Client: My target is a DUF1320 domain-containing protein from Gammaproteobacteria: MMDYCTLDELTLSLPWQTLVWLSNEDATATTVNEAVVQEAIRHAQERIDAYLRGRYTLPLPEVPTVIHDVAVSITRYRLYARRPEGALPDA

The starting design is an 86-residue minibinder: GKEKELAKDLMNLMVDVMKEEAEEKDDENKEEFQEKIDALEKILDFLEDGGDEDFFEEIVKILKSFGGTEFIEAFLKLIKAFFADR

Modelled complex:
């Protein structure tokens, strides 16, 4: 399995508090729900693989920066989409 | 080259992701979001038709008018990569 994006890499692009907020239904949560985040990462990686599979030989010899950036972006987008409103703190 | 084709493939993927979110939006926000999707698709069609990097600044201006979402920022990086690989 090719890792285009990992939880550790997400913490470099998102504040840890944001990950706690996005991965939990309850605003009082204090830890990242890793199952939620890992599912979002998996989804992003599967979407990328689906687009690459017909055009590229997988696994790639190395992951280009643009693929990493897209994986992070799709993961963040999916995490935000699951929390459109509700107990969200101020931006 | 390879990097140009990859950037195009990834931009298509990102548009598909936006289309999926549009199906979940209320009517109030859906039309505005769909206009952004339509603009992105026109940009992709333009690039596919051999768009010139003279239009890059115009494309950037259009995308910046969408606001500062991380998704748009990633799209801008892909367009930059597309034109850098001549």

How does it sit?

Consultant: Every structure and binding effect here is a prediction, not a measurement. Binder helix 1 lays L6, L10, L13, M14 and V17 along a largely hydrophobic target surface that includes I48, Y51, V66, I67, V70, I74 and Y77. Helix 4 adds F71 and L78. Binder D9, E20 and E70 form salt bridges with target R55, R47 and R76, respectively.

Client: With that as the template, what does the trial of L13Y+F71E show?

Consultant: It is predicted to be neutral, so the template stays. The pose shifts, however. Binder Y13 meets target Y51, R55 and Y56, where leucine met R47, I48, Y51 and I74, and binder position 71 loses target Y77.

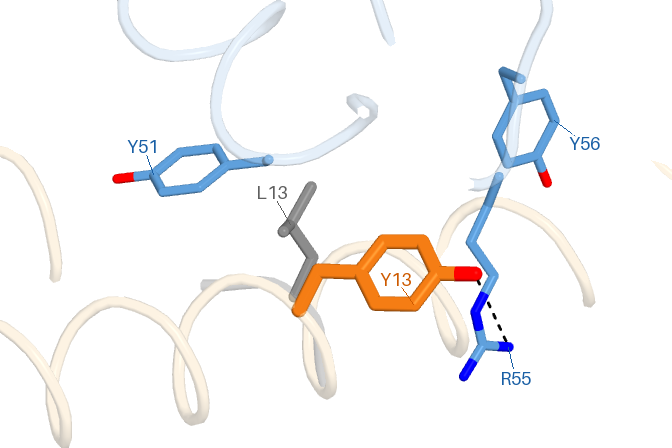
L13Y near target Y51, R55 and Y56, with the old binder laid onto the new pose (old side chain gray, new orange, target blue). Dashes in these pictures mark polar contacts in a single prediction; the discussion ignores those that don't recur across predictions.

Client: And D9L+F33I?

Consultant: This variant is predicted to bind more tightly and becomes the template. Binder position 9 trades its salt bridge to target R55 and hydrogen bond to Y56 for packing against Y51 and R55, while position 33 lets go of target Y77. Leucine plausibly suits the aromatic ring and arginine's hydrocarbon stem, though neither change is isolated.

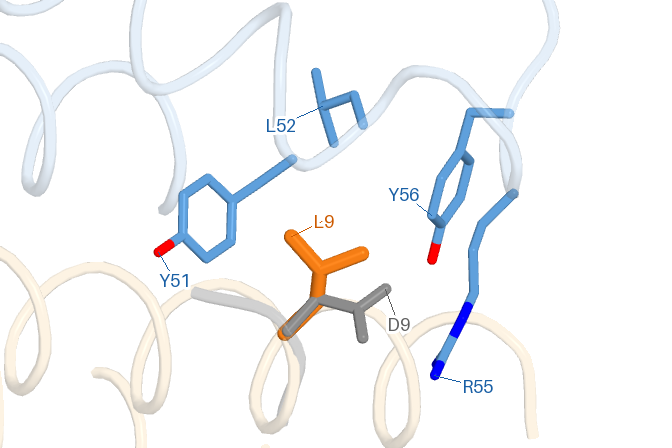
D9L beside target Y51, L52, R55 and Y56.

Client: What about E3P+E20D?

Consultant: The calculation has no preference. Binder position 3 has no lasting contact either way, and the shorter D20 still pairs with target R47.

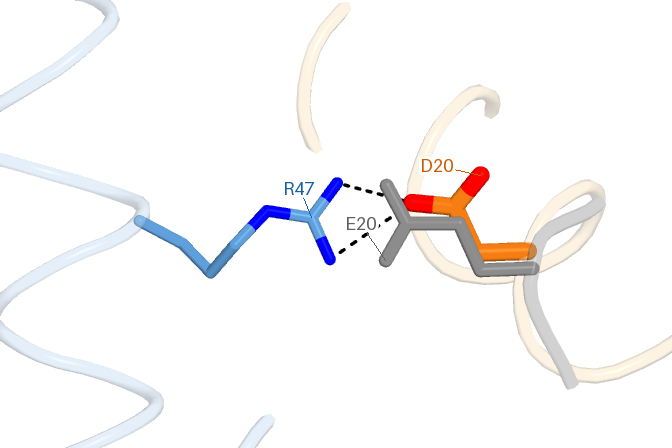
E20D with target R47.

Client: E5D+L13M+V17I?

Consultant: Predicted binding is about unchanged. Binder M13 keeps leucine's partners and I17 adds target R47, perhaps offsetting the lost salt bridges from binder E5 and E21 to target R55 and R78.

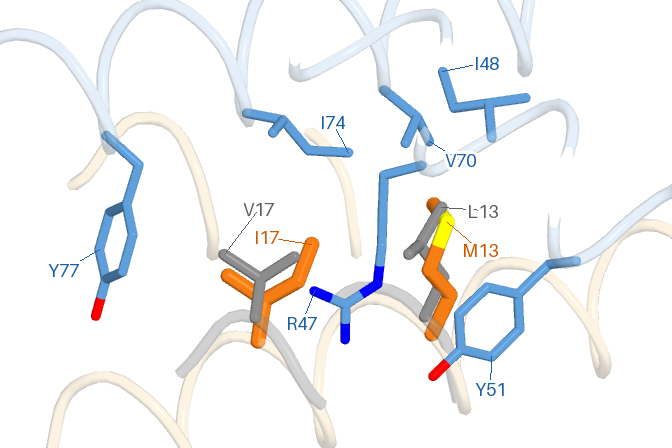
L13M+V17I among target R47, I48, Y51, I74 and Y77.

Client: How does E21A+F71L fare?

Consultant: It comes out neutral in the prediction. Binder A21 still touches target Y77, and L71 adds target I74. Three salt bridges disappear, including binder E21 to target R78, suggesting that they contribute little or that packing compensates.

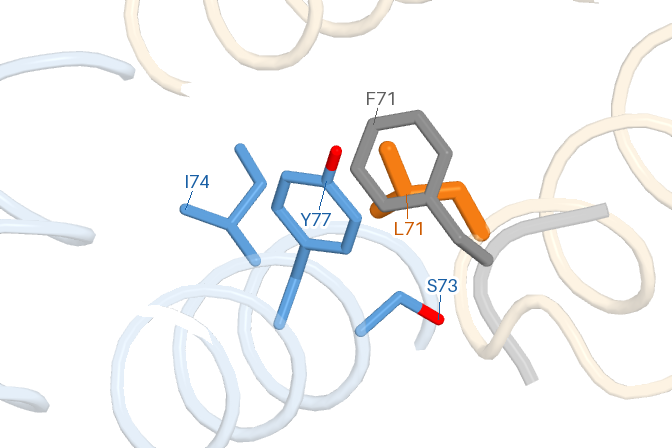
F71L with target S73, I74 and Y77.

Client: L6F+L13K?

Consultant: The calculation strongly disfavors it and finds no reliable pose. Binder L13 lay against target I48, Y51 and I74, where burying a charge would probably be costly. A ring replacing L6 might also crowd target V66 and I67.

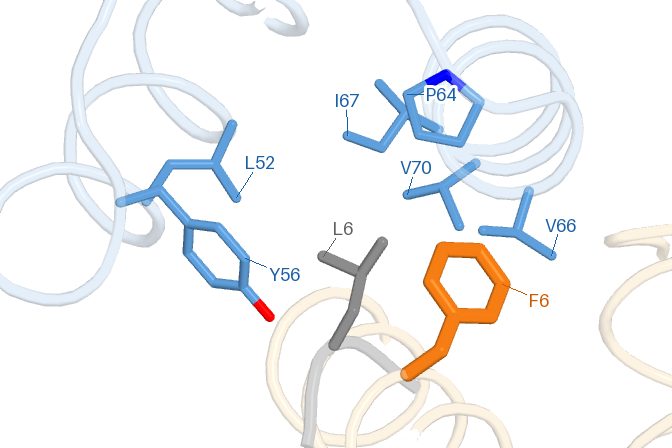
L6F laid onto the earlier pose, near target Y56, V66 and I67.

Client: And L13D+D16V?

Consultant: This is predicted to bind far more weakly, with no dependable placement. Another charge on that oily patch is a likely cause, but valine also cannot make binder D16's hydrogen bond to target Y51.

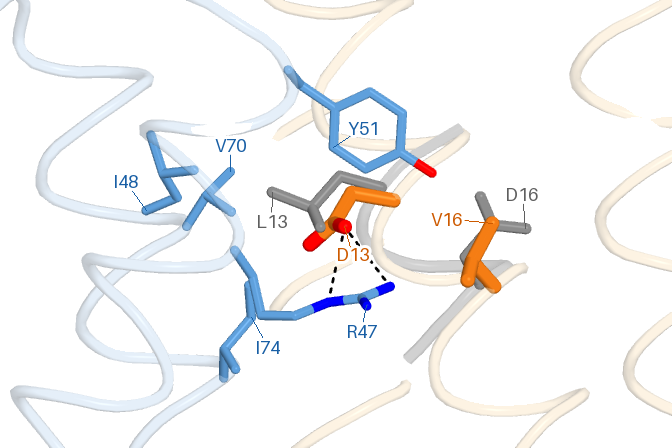
L13D+D16V with target R47, I48, Y51 and I74.

Client: What happens with E21R+F71I?

Consultant: The predicted effect is neutral. Both new side chains still rest on target Y77. Binder R21 exchanges the salt bridge to target R78 for contact with target A81, and I71 gives up target S73.

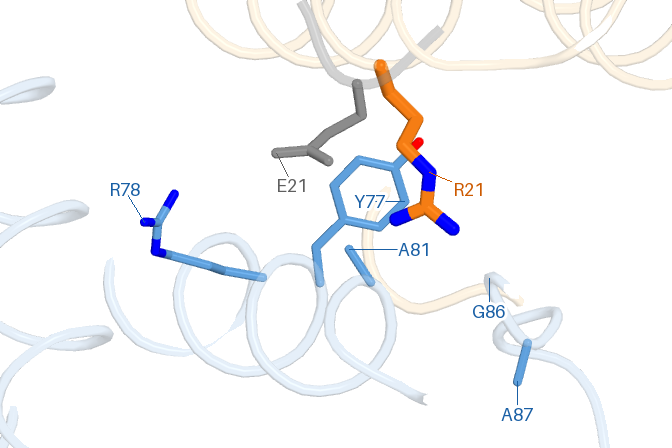
E21R near target Y77, R78 and A81.

Client: L9E+L10H+V17I?

Consultant: These are predicted to be highly deleterious, and the pose is uncertain. V17I appeared in a neutral trial, so suspicion falls on the polar replacements, especially of binder L10, which nestled against target V66, I67 and V70.

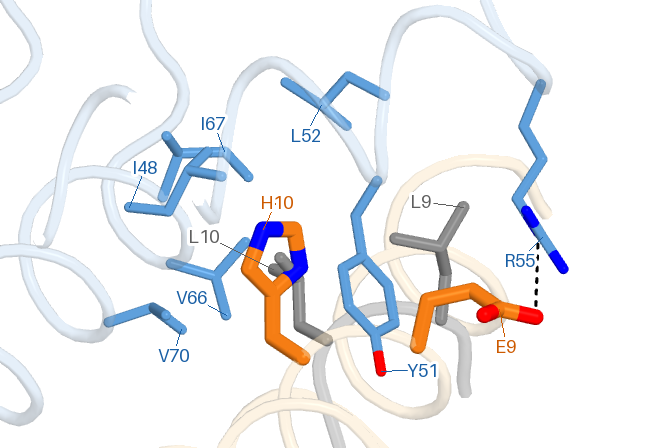
L9E+L10H among target Y51, R55, V66, I67 and V70.

Client: How about L9M+M18F+L78I?

Consultant: Weaker binding is predicted. Binder M9 reaches further, to target L52 and Y56, but F18 only grazes target Y77 and I78 loses target V66. Side-chain shape seems to matter alongside hydrophobicity.

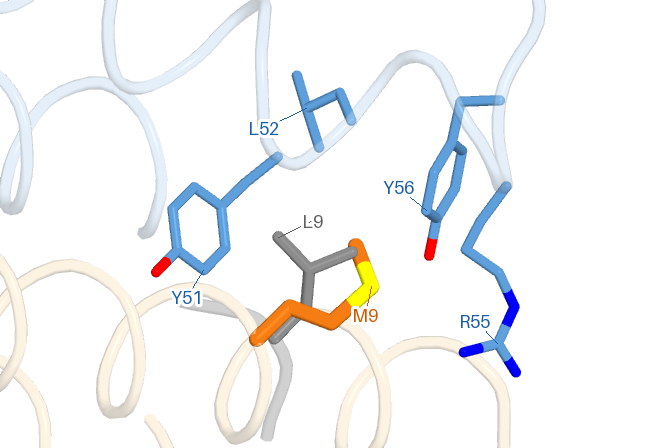
L9M beside target Y51, L52, R55 and Y56.

Client: K2Q+L9F?

Consultant: The pair is strongly disfavored by the calculation, with no trustworthy pose. Binder K2 only brushed target Y56, so a poorly fitting ring at position 9 is possible, but the contacts don't establish why.

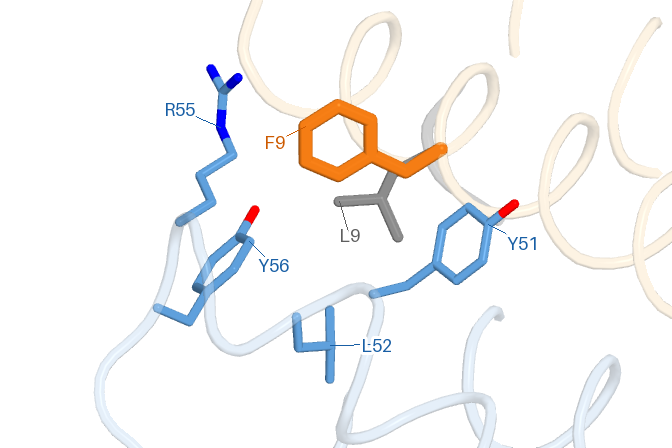
L9F with target Y51, L52, R55 and Y56.

Client: And E21D+A81D?

Consultant: It is predicted to be beneficial, and both changes enter the template. Binder D21 hydrogen-bonds to target Y77 in place of the bridge to R78, while binder position 81 still just skims target V66. Binder D16 and E20 gain target R47 and H43, respectively, so a better polar arrangement along helix 1 may be responsible.

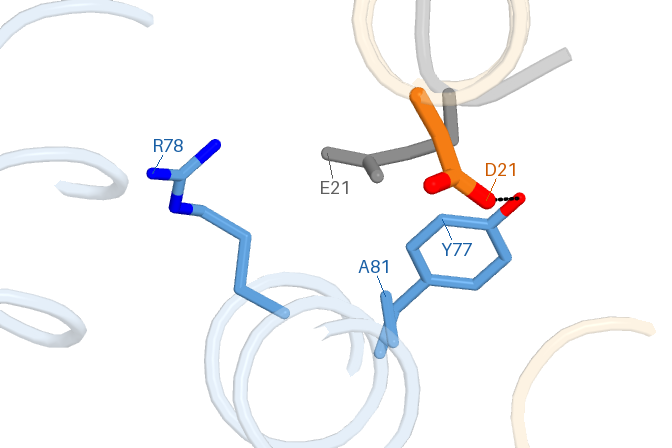
E21D near target Y77, R78 and A81.

Client: What does M14F+D21R+E70T do?

Consultant: That variant is predicted to bind much more weakly. Binder F14 adds target S73 and R21 keeps target Y77, but T70 loses target S73, and the contacts just gained by binder D16 and E20 vanish. Those losses may explain it, though no single change can be blamed.

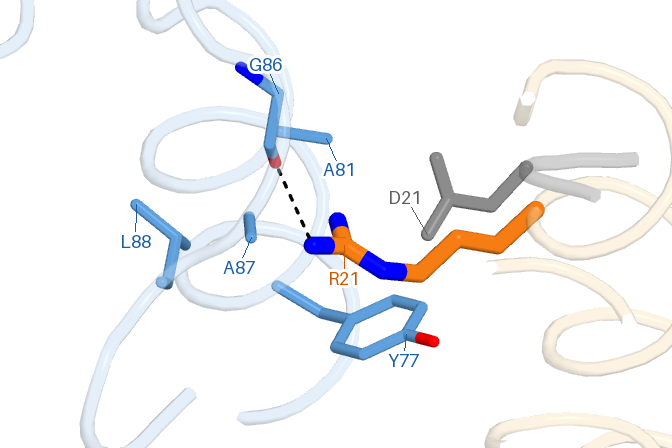
D21R near target Y77, A81 and L88.

Client: D16N+E24D+A74E?

Consultant: The calculation rates it about level with the template. Binder N16 loses the bridge to target R47, and position 24 had little contact to lose. Binder E74 gains packing on target V70 and S73, possibly offset by repulsion from target D69.

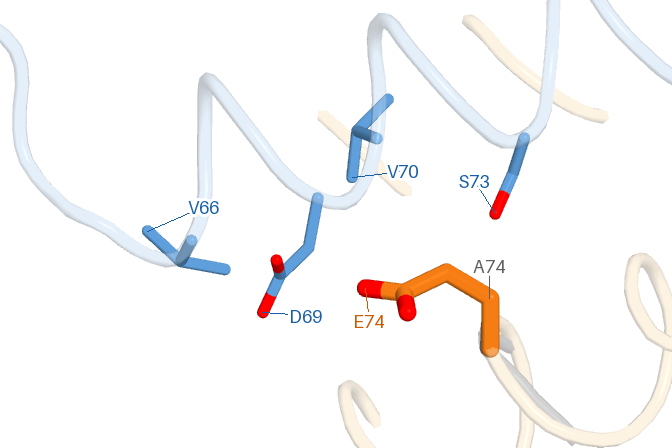
A74E with target D69, V70 and S73.

Client: What about L9W+N12L+L13A?

Consultant: The calculation favors this trio, which becomes the template. Binder W9 adds target Y56 to Y51 and R55, and L12 settles against target Y51. The small A13 keeps target I48 and Y51 but releases R47 and I74, while binder L10 gains target I48 and M14 gains target I74. Alanine may let the helix seat differently around its larger neighbors.

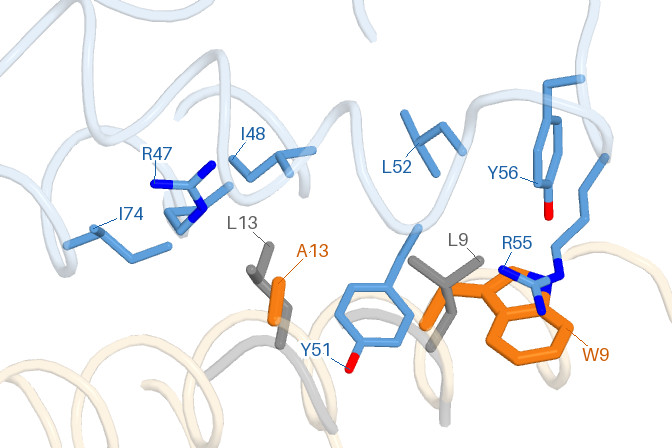
L9W+L13A among target I48, Y51, R55 and Y56.

Client: L12I+I33V+L78M?

Consultant: Binding is predicted to weaken. Binder I12 and M78 retain target Y51 and V70, and V33 loses a marginal touch. Elsewhere, binder M18, K25 and E70 lose contacts with target Y77, A81 and S73, hinting at a less snug fit.

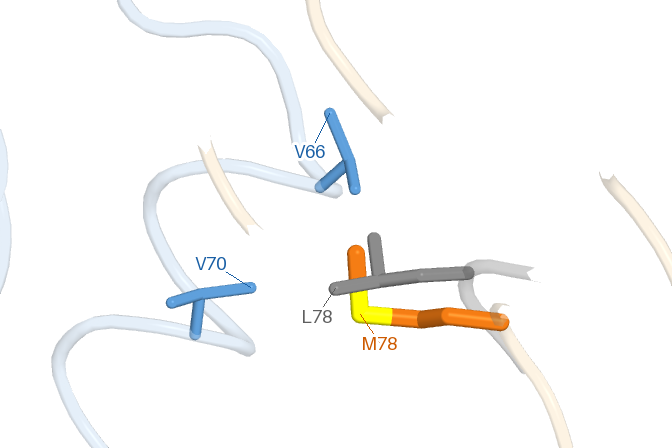
L78M with target V66 and V70.

Client: And W9L+A74L?

Consultant: It is predicted to be deleterious. Binder L9 keeps tryptophan's partners and L74 gains target D69 and V70, but D16's hydrogen bond to target Y51 goes. Tryptophan's broad face may be missed, or L74 may shield target D69 from water.

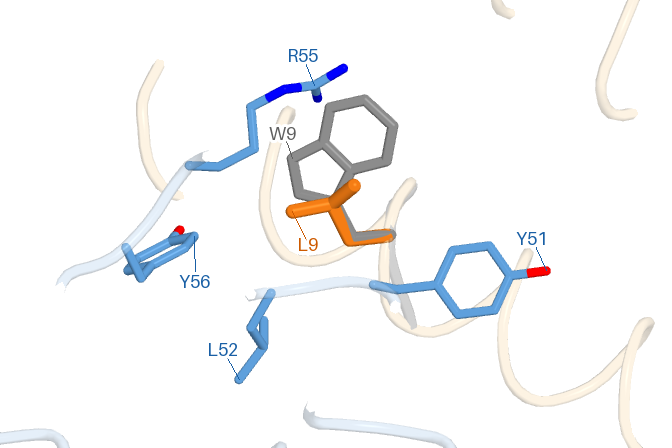
W9L beside target Y51, L52, R55 and Y56.

Client: How does D16S+E70A+F71P turn out?

Consultant: Far weaker binding is predicted. Although binder S16 hydrogen-bonds to target R47, A70 forfeits polar bonds to target S73 and R76, and P71 loses target S73 and I74. Proline may also distort helix 4.

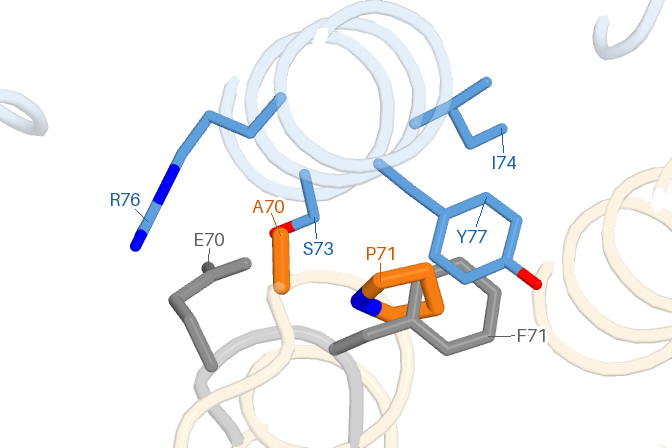
E70A+F71P with target S73, I74, R76 and Y77.

Client: K2E+V15I?

Consultant: The calculation disfavors it, for reasons the contacts don't reveal. Binder position 2 hardly meets target Y56 either way, and position 15 has no stable target partner.

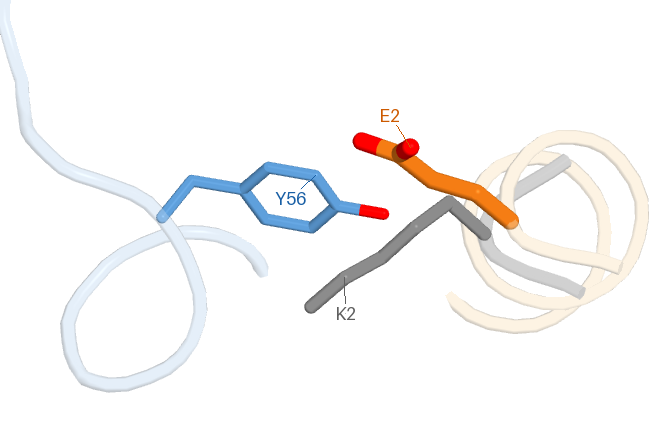
K2E near target Y56.

Client: Which design is best overall?

Consultant: The one carrying D9W+N12L+L13A+E21D+F33I+A81D. It is predicted to bind far more tightly than the start, with a confidently modelled interface.

Its sequence: GKEKELAKWLMLAMVDVMKEDAEEKDDENKEEIQEKIDALEKILDFLEDGGDEDFFEEIVKILKSFGGTEFIEAFLKLIKDFFADR

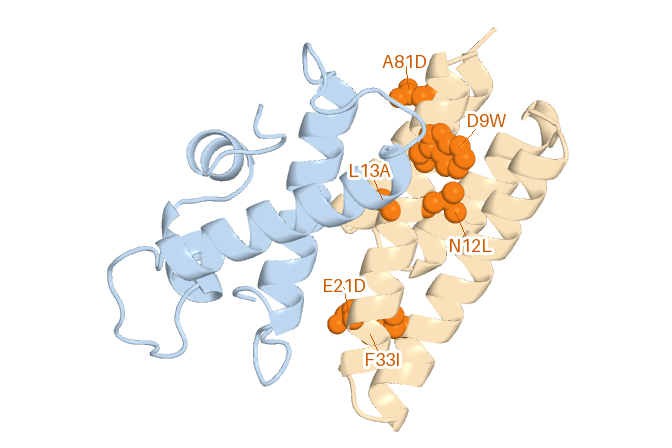
The final complex, with the target pale blue, the binder pale orange and the changed side chains as orange spheres.

Client: So what does this target want from a binder?

Consultant: The predictions favor a hydrophobic stripe on helix 1: binder L6, L10, M14 and V17 across target V66, I67, V70 and I74, with W9, L12 and a small A13 around target Y51. Helix 4 extends it with F71 and L78. Around it they favor polar partners: binder D16 for target Y51, E20 for target H43 and R47, D21 for target Y77, and E70 for target S73 and R76.

Because the changes came in groups, individual blame is an inference. Still, the predictions argue against charge at binder position 13, polar replacement of L10, proline at 71 and shortening E70. Nor do they treat hydrophobic residues as interchangeable: at position 9, tryptophan features in the best design, whereas phenylalanine appears in a strongly disfavored one.